# Editing a nanobody against a chemotaxis signal transduction protein

Target, a chemotaxis signal transduction protein from Actinomycetota, or possibly one domain of it: MEMEGLSSDAVRQFVLFTLGEEEYGLPVERVTSIIRYEDPTPVPHAPEYIEGVINLRGRIVPVIDLRRRLYGVQVDRSHGARVIVTETSAGLVGFAVESAHEVARIPSQAVMEPPQSVSASDLAEAFEGVADHEGRLVILLIPDNLVPSTSFVATDELEGASVDV

Starting binder, a 123-residue nanobody: QVQLQESGGGLVQAGSSLRLACAATGSTVSNIAVGWYRQAPGKQRGMVAIIDTGGDTKYADSVKGRFTISRDNAKNTVYLQMNSLKPEDTATYYCHASEDLDDDDPFEIDFYWGQGTQVTVSS

Predicted starting complex, target first:
């Protein structure tokens, strides 16, 4: 058995998805569902990257347009678009993405620190690292740093309701 | 909804064997991909073994040849047989399931975790 210390032995799992031409990952232990994109119901006065809310099996889940959150450019809502439903510090959130197509195993030692060339200061806190996965560069994201620091759409009564599907 | 319950953990000496069980309710284990993950204190949770709906298996390099994942459809249970245990195998072991929601769209998925079972291997 080969040991490189405490931080280098784990194989992490990530849901891989795309925004534009770049590939991203969210940690699988935080993801509860991946579903087809459905147009959210708009919420008045929400930040521009909040598309609205969806009813997921009786739970009201806010949907963040992740491309807009990161780049200010709306997610392409073609038939491949997905919502990655993720547990965050602000509660359950759906991240709208342009495709999702792989659950990847990424060794901890393949994860590099985000390079200094990460240009947006707000975006630097959202990145856990960068990995080379089968020759592709994947940007690994921290869910809690993609959301407001406090819960903004959580109501336990609605979360207990049966799913309308 | 799918619920997962682990059992079979315990304290054993190095070189011993244990068998972990992950009993599922709310879905048939033949219809879901099931995996075992482990997390030692201060470490990240990592994959140990996965069995997909087609019965294909994958293992972490550190457990290949010692651990075997298997499915028992009659008991609706996935097992992890752990042989030749080492102190480095000490961790909380978690059962994880992924369930495809639509056969025609293979990337609609629900994910589930069990509560974990402790395995401690003394030298």
């Amino acid at each position: 058995m080969e040991m490189e210390g405490l931080s280098s032995d784990a194989v992490r799992q990530f849901v891989l998805f795309t925004l534009g031409e770049e590939e991203y990952g969210l940690p699988v232990e935080r993801v509860t569902s991946i579903i087809r994109y459905e147009d959210p119901t708009p919420v008045p006065h929400a930040p521009e990257y909040i598309e609205g809310v969806i009813n997921l099996r009786g739970r009201i889940v806010p949907v963040i347009d992740l491309r807009r959150r990161l780049y200010g450019v709306q997610v392409d809502r073609s038939h491949g678009a997905r919502v990655i439903v993720t547990e965050t510090s602000a509660g359950l959130v759906g991240f709208a993405v342009e495709s999702a197509h792989e659950v990847a195993r990424i060794p901890s030692q393949a994860v590099m620190e985000p390079p200094q060339s990460v240009s947006a200061s707000d975006l630097a806190e959202a990145f856990e690292g960068v990995a080379d996965h089968e020759g592709r560069l994947v940007i690994l994201l921290i869910p809690d740093n993609l959301v407001p620091s406090t819960s903004f759409v959580a109501t336990d009564e609605l979360e207990g309701a049966s799913v309308d599907v | 909804q799918v619920q997962l319950q682990e059992s079979g953990g315990g304290l054993v000496q190095a070189g011993s064997s244990l068998r972990l069980a992950c009993a599922a309710t709310g879905s048939t284990v033949s219809n879901i991909a099931v995996g075992w993950y482990r997390q030692a204190p201060g470490k990240q949770r990592g994959m140990v073994a996965i069995i997909d709906t087609g019965g294909d298996t994958k293992y972490a390099d550190s457990v290949k040849g010692r651990f075997t994942i298997s499915r028992d459809n009659a008991k609706n249970t996935v097992y992890l047989q752990m042989n030749s245990l080492k102190p480095e195998d000490t961790a909380t072991y978690y059962c994880h399931a992924s369930e495809d929601l639509d056969d025609d769209d293979p990337f609609e998925i629900d994910f589930y975790w069990g509560q974990g079972t402790q395995v401690t291997v003394s030298s």

Numbering runs sequentially along each chain and follows no antibody scheme. Target residues are always labelled as such, and all others belong to the binder.

The site consists mostly of strands, and the binder meets it chiefly through its CDR3 loop. I109 and F111 form backbone hydrogen bonds with target I34 and T32, F107 lies against target I34 and A100 to V103, and acidic side chains face target R36, R57 and R82. CDR2 and the framework add further contacts.

Nothing here is measured in a lab: the structures and the effects of the edits are all computed predictions. Each mutant is made from the working design, the best so far, and compared with it.

## 1. Y59H, F107M, E108R

Following Y59H, F107M and E108R, the complex shows roughly unchanged predicted binding, so the starting sequence remains the working design. M107 gives up the ring's contacts with target I34 and V103, but still covers target A100 to E102 and adds a backbone hydrogen bond to target R82. R108 replaces a salt bridge to target R36 with a like charge, which suggests that this bridge is dispensable. Position 59 makes no steady contact.

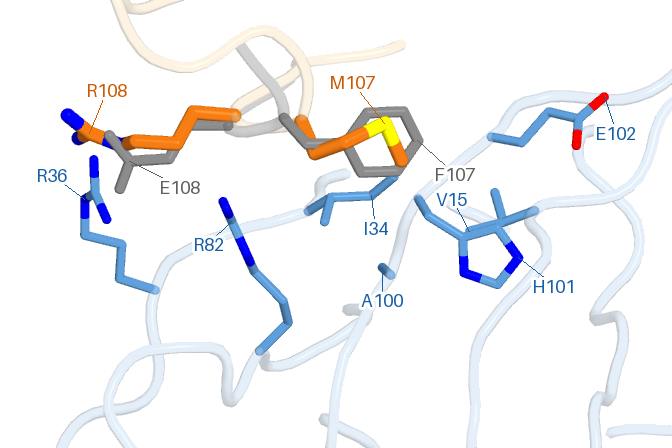
F107M and E108R near target R36, R82 and A100 to E102, with old side chains gray, new ones orange and target residues blue. Throughout, dashed lines are the polar contacts of just the one model drawn; the text counts only contacts that most of the models share.

## 2. T28S, F107W

In the T28S, F107W mutant, the modelled bond with the target is about as strong as in the working design, and neither edit is kept. Tryptophan covers the same target residues as phenylalanine, so this patch appears to have room for a larger ring. Position 28, in CDR1, stays off the interface.

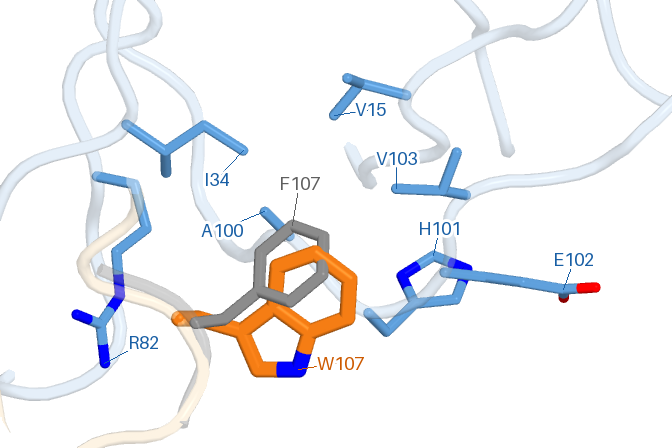
F107W beside target I34 and A100 to V103.

## 3. D102E, F107L

Benchmarked against the working design, the D102E, F107L mutant ranks lower for predicted binding. Leucine retains most of the ring's contacts. E102 keeps its charge but loses the salt bridge to target R36, and D105 also loses its bridges to target R36 and R82. The longer acid may fit this network poorly, although leucine could share the blame.

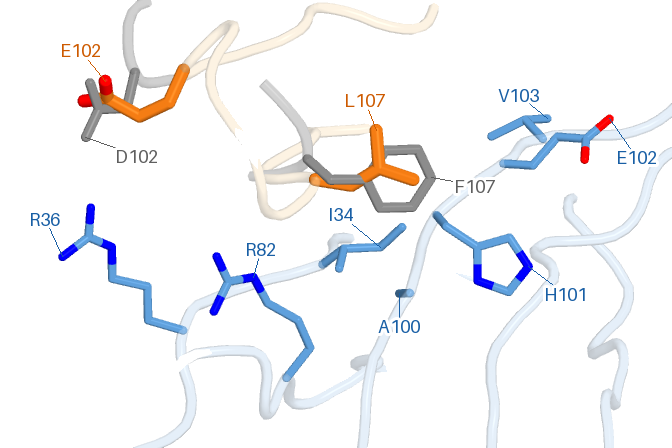
F107L and D102E with target I34, R36, R82 and A100 to V103.

## 4. I32L, E108V

With I32L and E108V in place, the target is predicted to be engaged better than by the working design, and both edits are carried forward. V108 still rests against target R36, without glutamate's salt bridge or hydrogen bond. Valine favors extended backbones and may steady the neighboring strand pairing. Position 32, in CDR1, has no steady contact before or after, but an indirect contribution cannot be excluded.

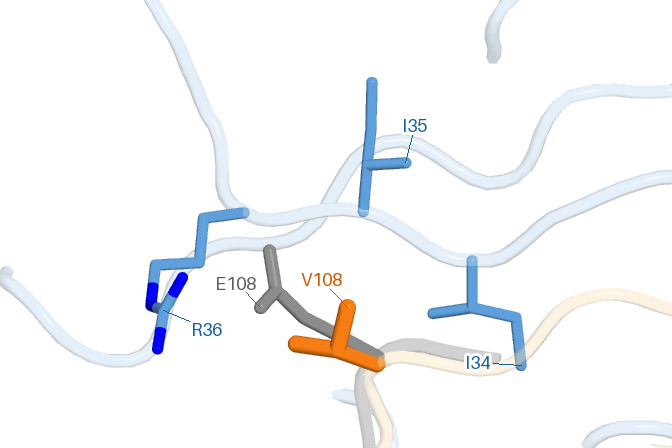
E108V beside target I34, I35 and R36.

## 5. D52T, K58H

Following the CDR2 edits D52T and K58H, computed binding is essentially unchanged, and the working design stands. Histidine keeps lysine's contact with target R105 while removing a close pairing of positive charges, so that repulsion seems to cost little. Neither residue at position 52 holds a target contact.

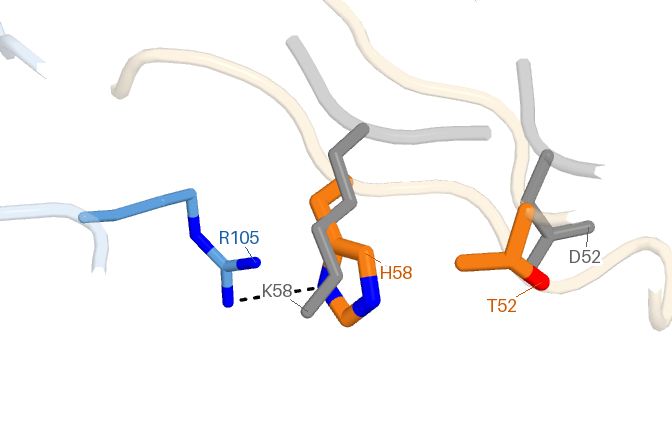
K58H and D52T with target R105.

## 6. D102N, D105L, F107N

In the D102N, D105L, F107N mutant, the predicted bond with the target is far weaker than in the working design. Removing both acids abolishes their salt bridges to target R36 and R82. The binder shifts, and polar N107 leaves the patch around target A100 to hydrogen-bond with target R36. Charge pairing and packing go together, so their costs cannot be separated.

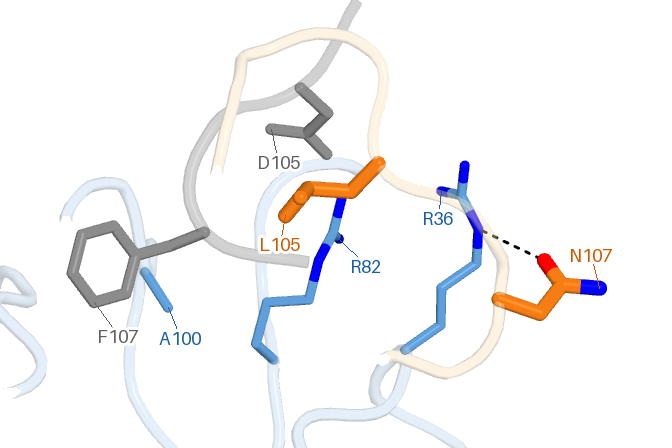
F107N and D105L near target R36, R82 and A100, with the old binder laid onto the new pose.

## 7. D102H, P106T, F111I

Compared with the working design, the D102H, P106T, F111I mutant ranks far lower for predicted binding. The binder cannot be placed reliably, so its new contacts are unknown. Previously, D102 paired with target R36, F111 lay across target V28 and V31 to I34, and P106 had no steady partner. Losing the acid, the ring or proline's stiffness could each matter.

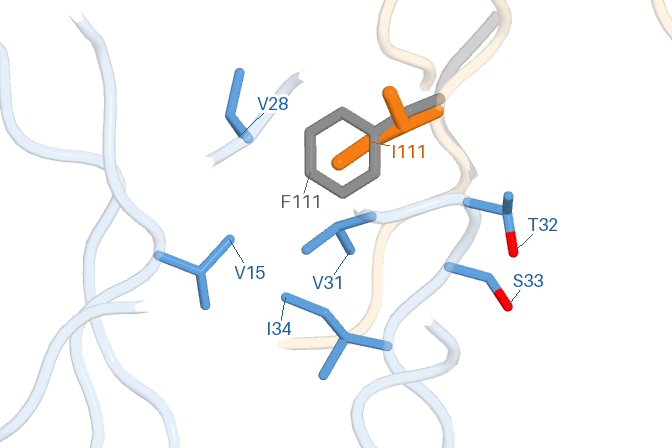
F111I with target V15, V28 and V31 to I34.

## 8. D102N, F107L, V108L

With D102N, F107L and V108L in place, modelled engagement of the target is much worse than for the working design. Neutral N102 loses the bridge to target R36, and L107 only grazes target I34. L108 reaches target R82 as well as R36, evidently without making up the loss. As in mutant 3, an edit at 102 accompanies F107L, so neither is isolated.

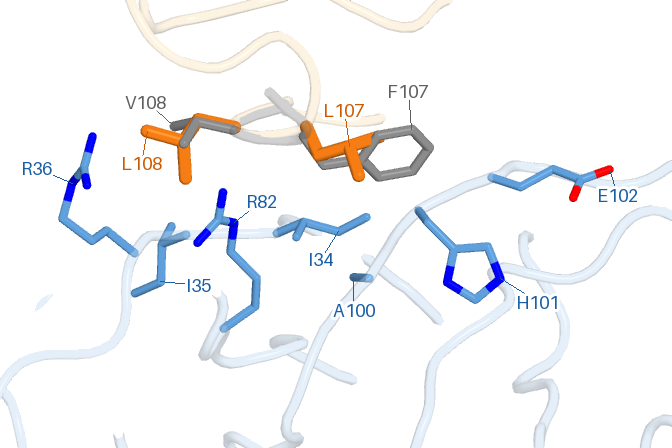
F107L and V108L near target I34, R36, R82 and A100 to E102.

## 9. D52T, F107M

Following D52T and F107M, the complex shows about the same predicted binding, and the edits are set aside. Position 52 again makes no steady contact, while methionine touches just target A100 and H101. Together with mutant 1, this suggests that a flexible nonpolar chain can stand in for the ring at 107.

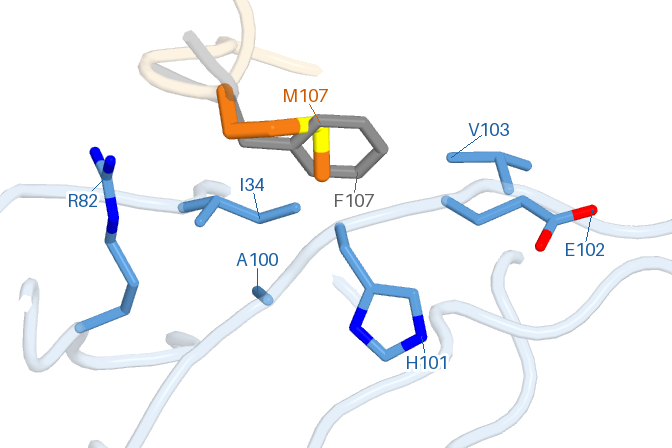
F107M beside target I34, R82 and A100 to V103.

## 10. L101D, D105K

In the L101D, D105K mutant, the bond with the target is expected to be weaker than in the working design. K105 still lies against target R36 but cannot form aspartate's bridges to target R36 and R82, and D102 loses its bridge too. Charge reversal is the likelier cause, since L101D removes only a glancing contact with target R57.

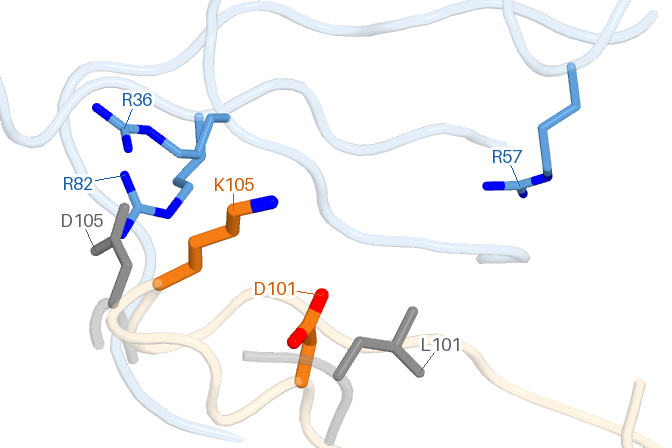
D105K and L101D with target R36, R57 and R82.

## 11. D105N, F107S

Benchmarked against the working design, the D105N, F107S mutant ranks much lower for computed binding. N105 offers hydrogen bonds to target R36 and R82 in place of salt bridges. Small, polar S107 loses the ring's packing and bonds to the backbone of target R36, while the binder shifts and the D102 bridge breaks. As in mutant 6, new hydrogen bonds seem poor compensation.

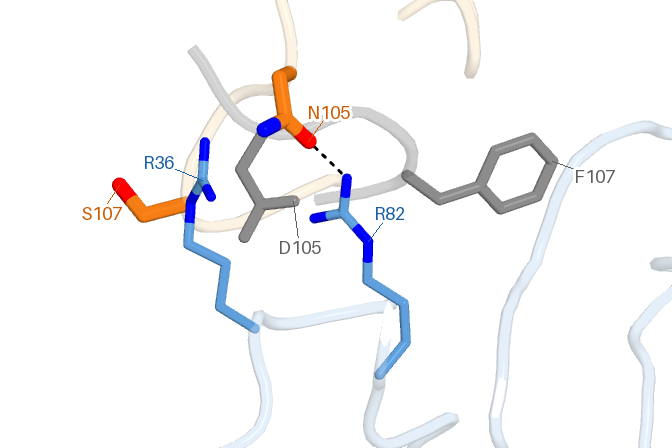
F107S and D105N near target R36 and R82, with the old binder laid onto the new pose.

## 12. K58H, D103P, F107M

With K58H, D103P and F107M in place, the target is predicted to be engaged better, and all three edits join the working design. H58 meets target R105 without lysine's like charge. M107 covers target A100 to E102 and hydrogen-bonds through its backbone to target R82, while I50 gains contact with target Q13.

P103 has no steady contact, nor did the aspartate it replaces. Because K58H and F107M made little difference in mutants 5 and 9, proline may help by stiffening the loop between D102 and D105. It is never tested alone, however, and the gain may need the combination.

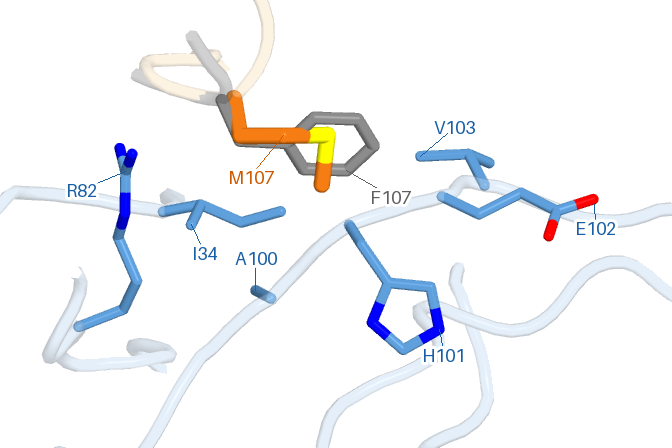
F107M with target I34, R82 and A100 to V103.

## 13. D105N, V108I, D110T

Following D105N, V108I and D110T, the complex shows impaired predicted binding. N105 only brushes target R36 and R82, and T110 loses both the salt bridge to target R57 and the hydrogen bond to target S33. I108 adds contacts with target I35 and R82, but this packing apparently cannot replace the acids.

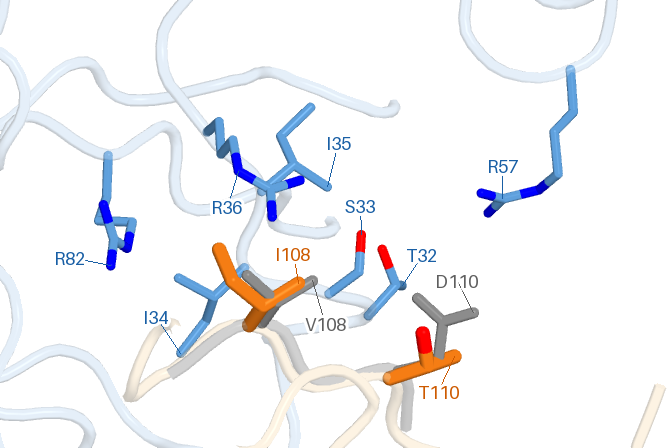
V108I and D110T near target T32 to R36, R57 and R82.

## 14. I50F, M107R

In the I50F, M107R mutant, the modelled bond with the target is far weaker than in the working design. F50, in CDR2, keeps the contact with target Q13. R107 leaves target A100 to E102, the binder shifts, and both D102 and D105 lose their bridges to target R36. A positive charge beside the target's arginines is a plausible cause.

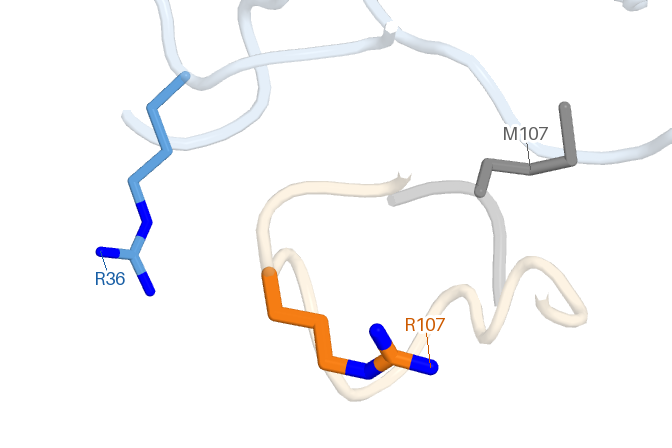
M107R near target R36, with the old binder laid onto the new pose.

## 15. M107H, F111L

Set against the working design, the M107H, F111L mutant ranks far lower for predicted binding. The more polar H107 only skims target R82, A100 and H101. L111 keeps just target V31 of phenylalanine's partners, and the shifted binder loses its backbone hydrogen bonds to target T32 and I34. The ring at 111 may hold this strand pairing in place, though either edit could disturb it.

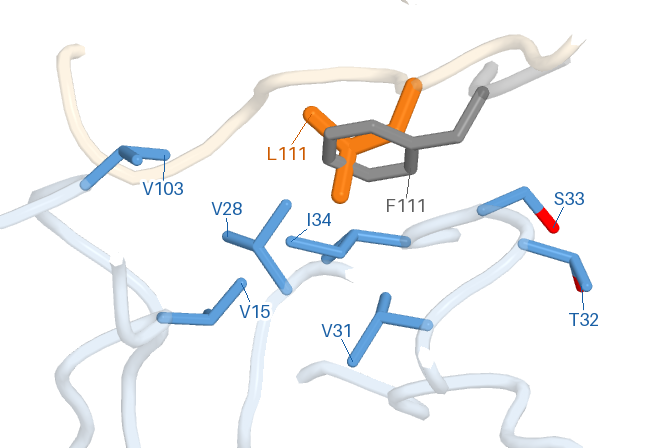
F111L with target V15, V28, V31 to I34 and V103.

## 16. D52T, T53V, E99L

With D52T, T53V and E99L in place, the target is predicted to be engaged about as well as by the working design, which is retained. Positions 52 and 53 in CDR2 and 99 in CDR3 have no steady target contact before or after, which probably explains their tolerance.

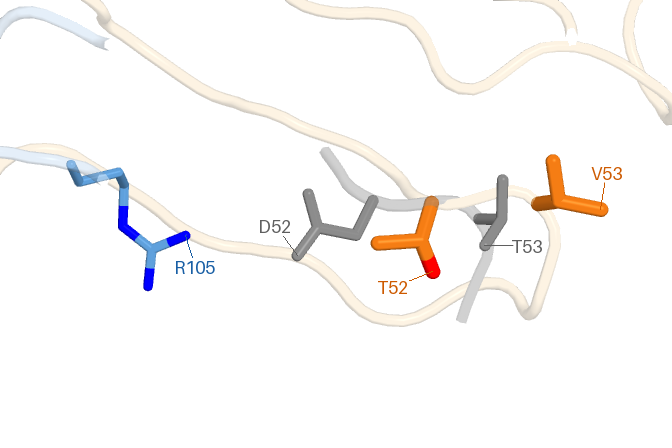
D52T and T53V with target R105.

## 17. D52G, D110Y, F111V

Following D52G, D110Y and F111V, predicted binding is severely impaired. No reliable placement emerges, so only the old contacts offer clues. Position 52 had no steady partner, whereas D110 paired with target R57 and F111 covered target V28, V31, T32 and I34. Tyrosine lacks the charge and valine the reach, making these the likelier causes.

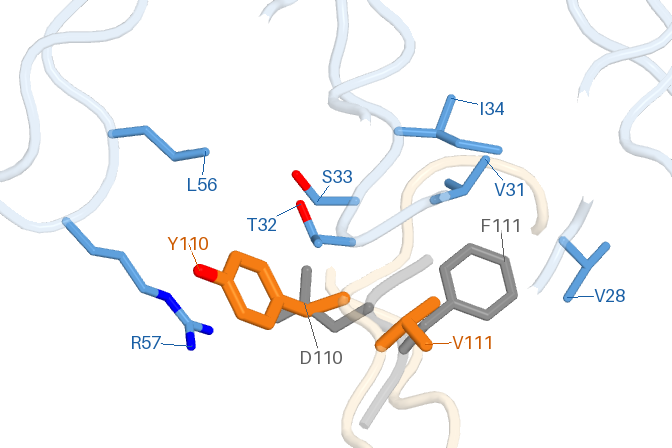
F111V and D110Y with target V28, V31 to I34, L56 and R57.

## The resulting design

The best design overall is mutant 12, which carries I32L, K58H, D103P, F107M and E108V. Its interface is modelled with confidence, and it is predicted to bind better than the start.

Final sequence: QVQLQESGGGLVQAGSSLRLACAATGSTVSNLAVGWYRQAPGKQRGMVAIIDTGGDTHYADSVKGRFTISRDNAKNTVYLQMNSLKPEDTATYYCHASEDLDPDDPMVIDFYWGQGTQVTVSS

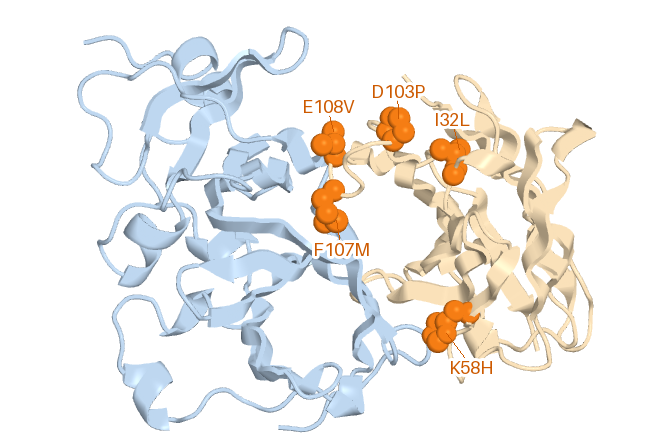
The whole final complex, with the target pale blue, the binder pale orange and side chains that differ from the start as orange spheres.

## What this target wants from a binder

The predictions favor a CDR3 that pairs its backbone with target T32 and I34, with phenylalanine at 111 covering the nonpolar surface of target V28, V31 and I34. They also favor aspartates facing the arginines: D102 for target R36, D105 for target R36 and R82, and D110 for target R57. Position 108 needs no acid, and valine serves in the best design.

At 107, the predictions favor a sizeable nonpolar side chain against target A100 to E102. Methionine, phenylalanine and tryptophan all fit, while leucine appears only in poorer mutants that also alter D102. L32, H58 and P103 accompany predicted gains and are worth keeping.

Every mutant combines edits, so these preferences are inferred from patterns. On that basis, the predictions argue against replacing the aspartates at 102, 105 and 110, putting a polar or positive side chain at 107, or trading the ring at 111 for a smaller aliphatic group.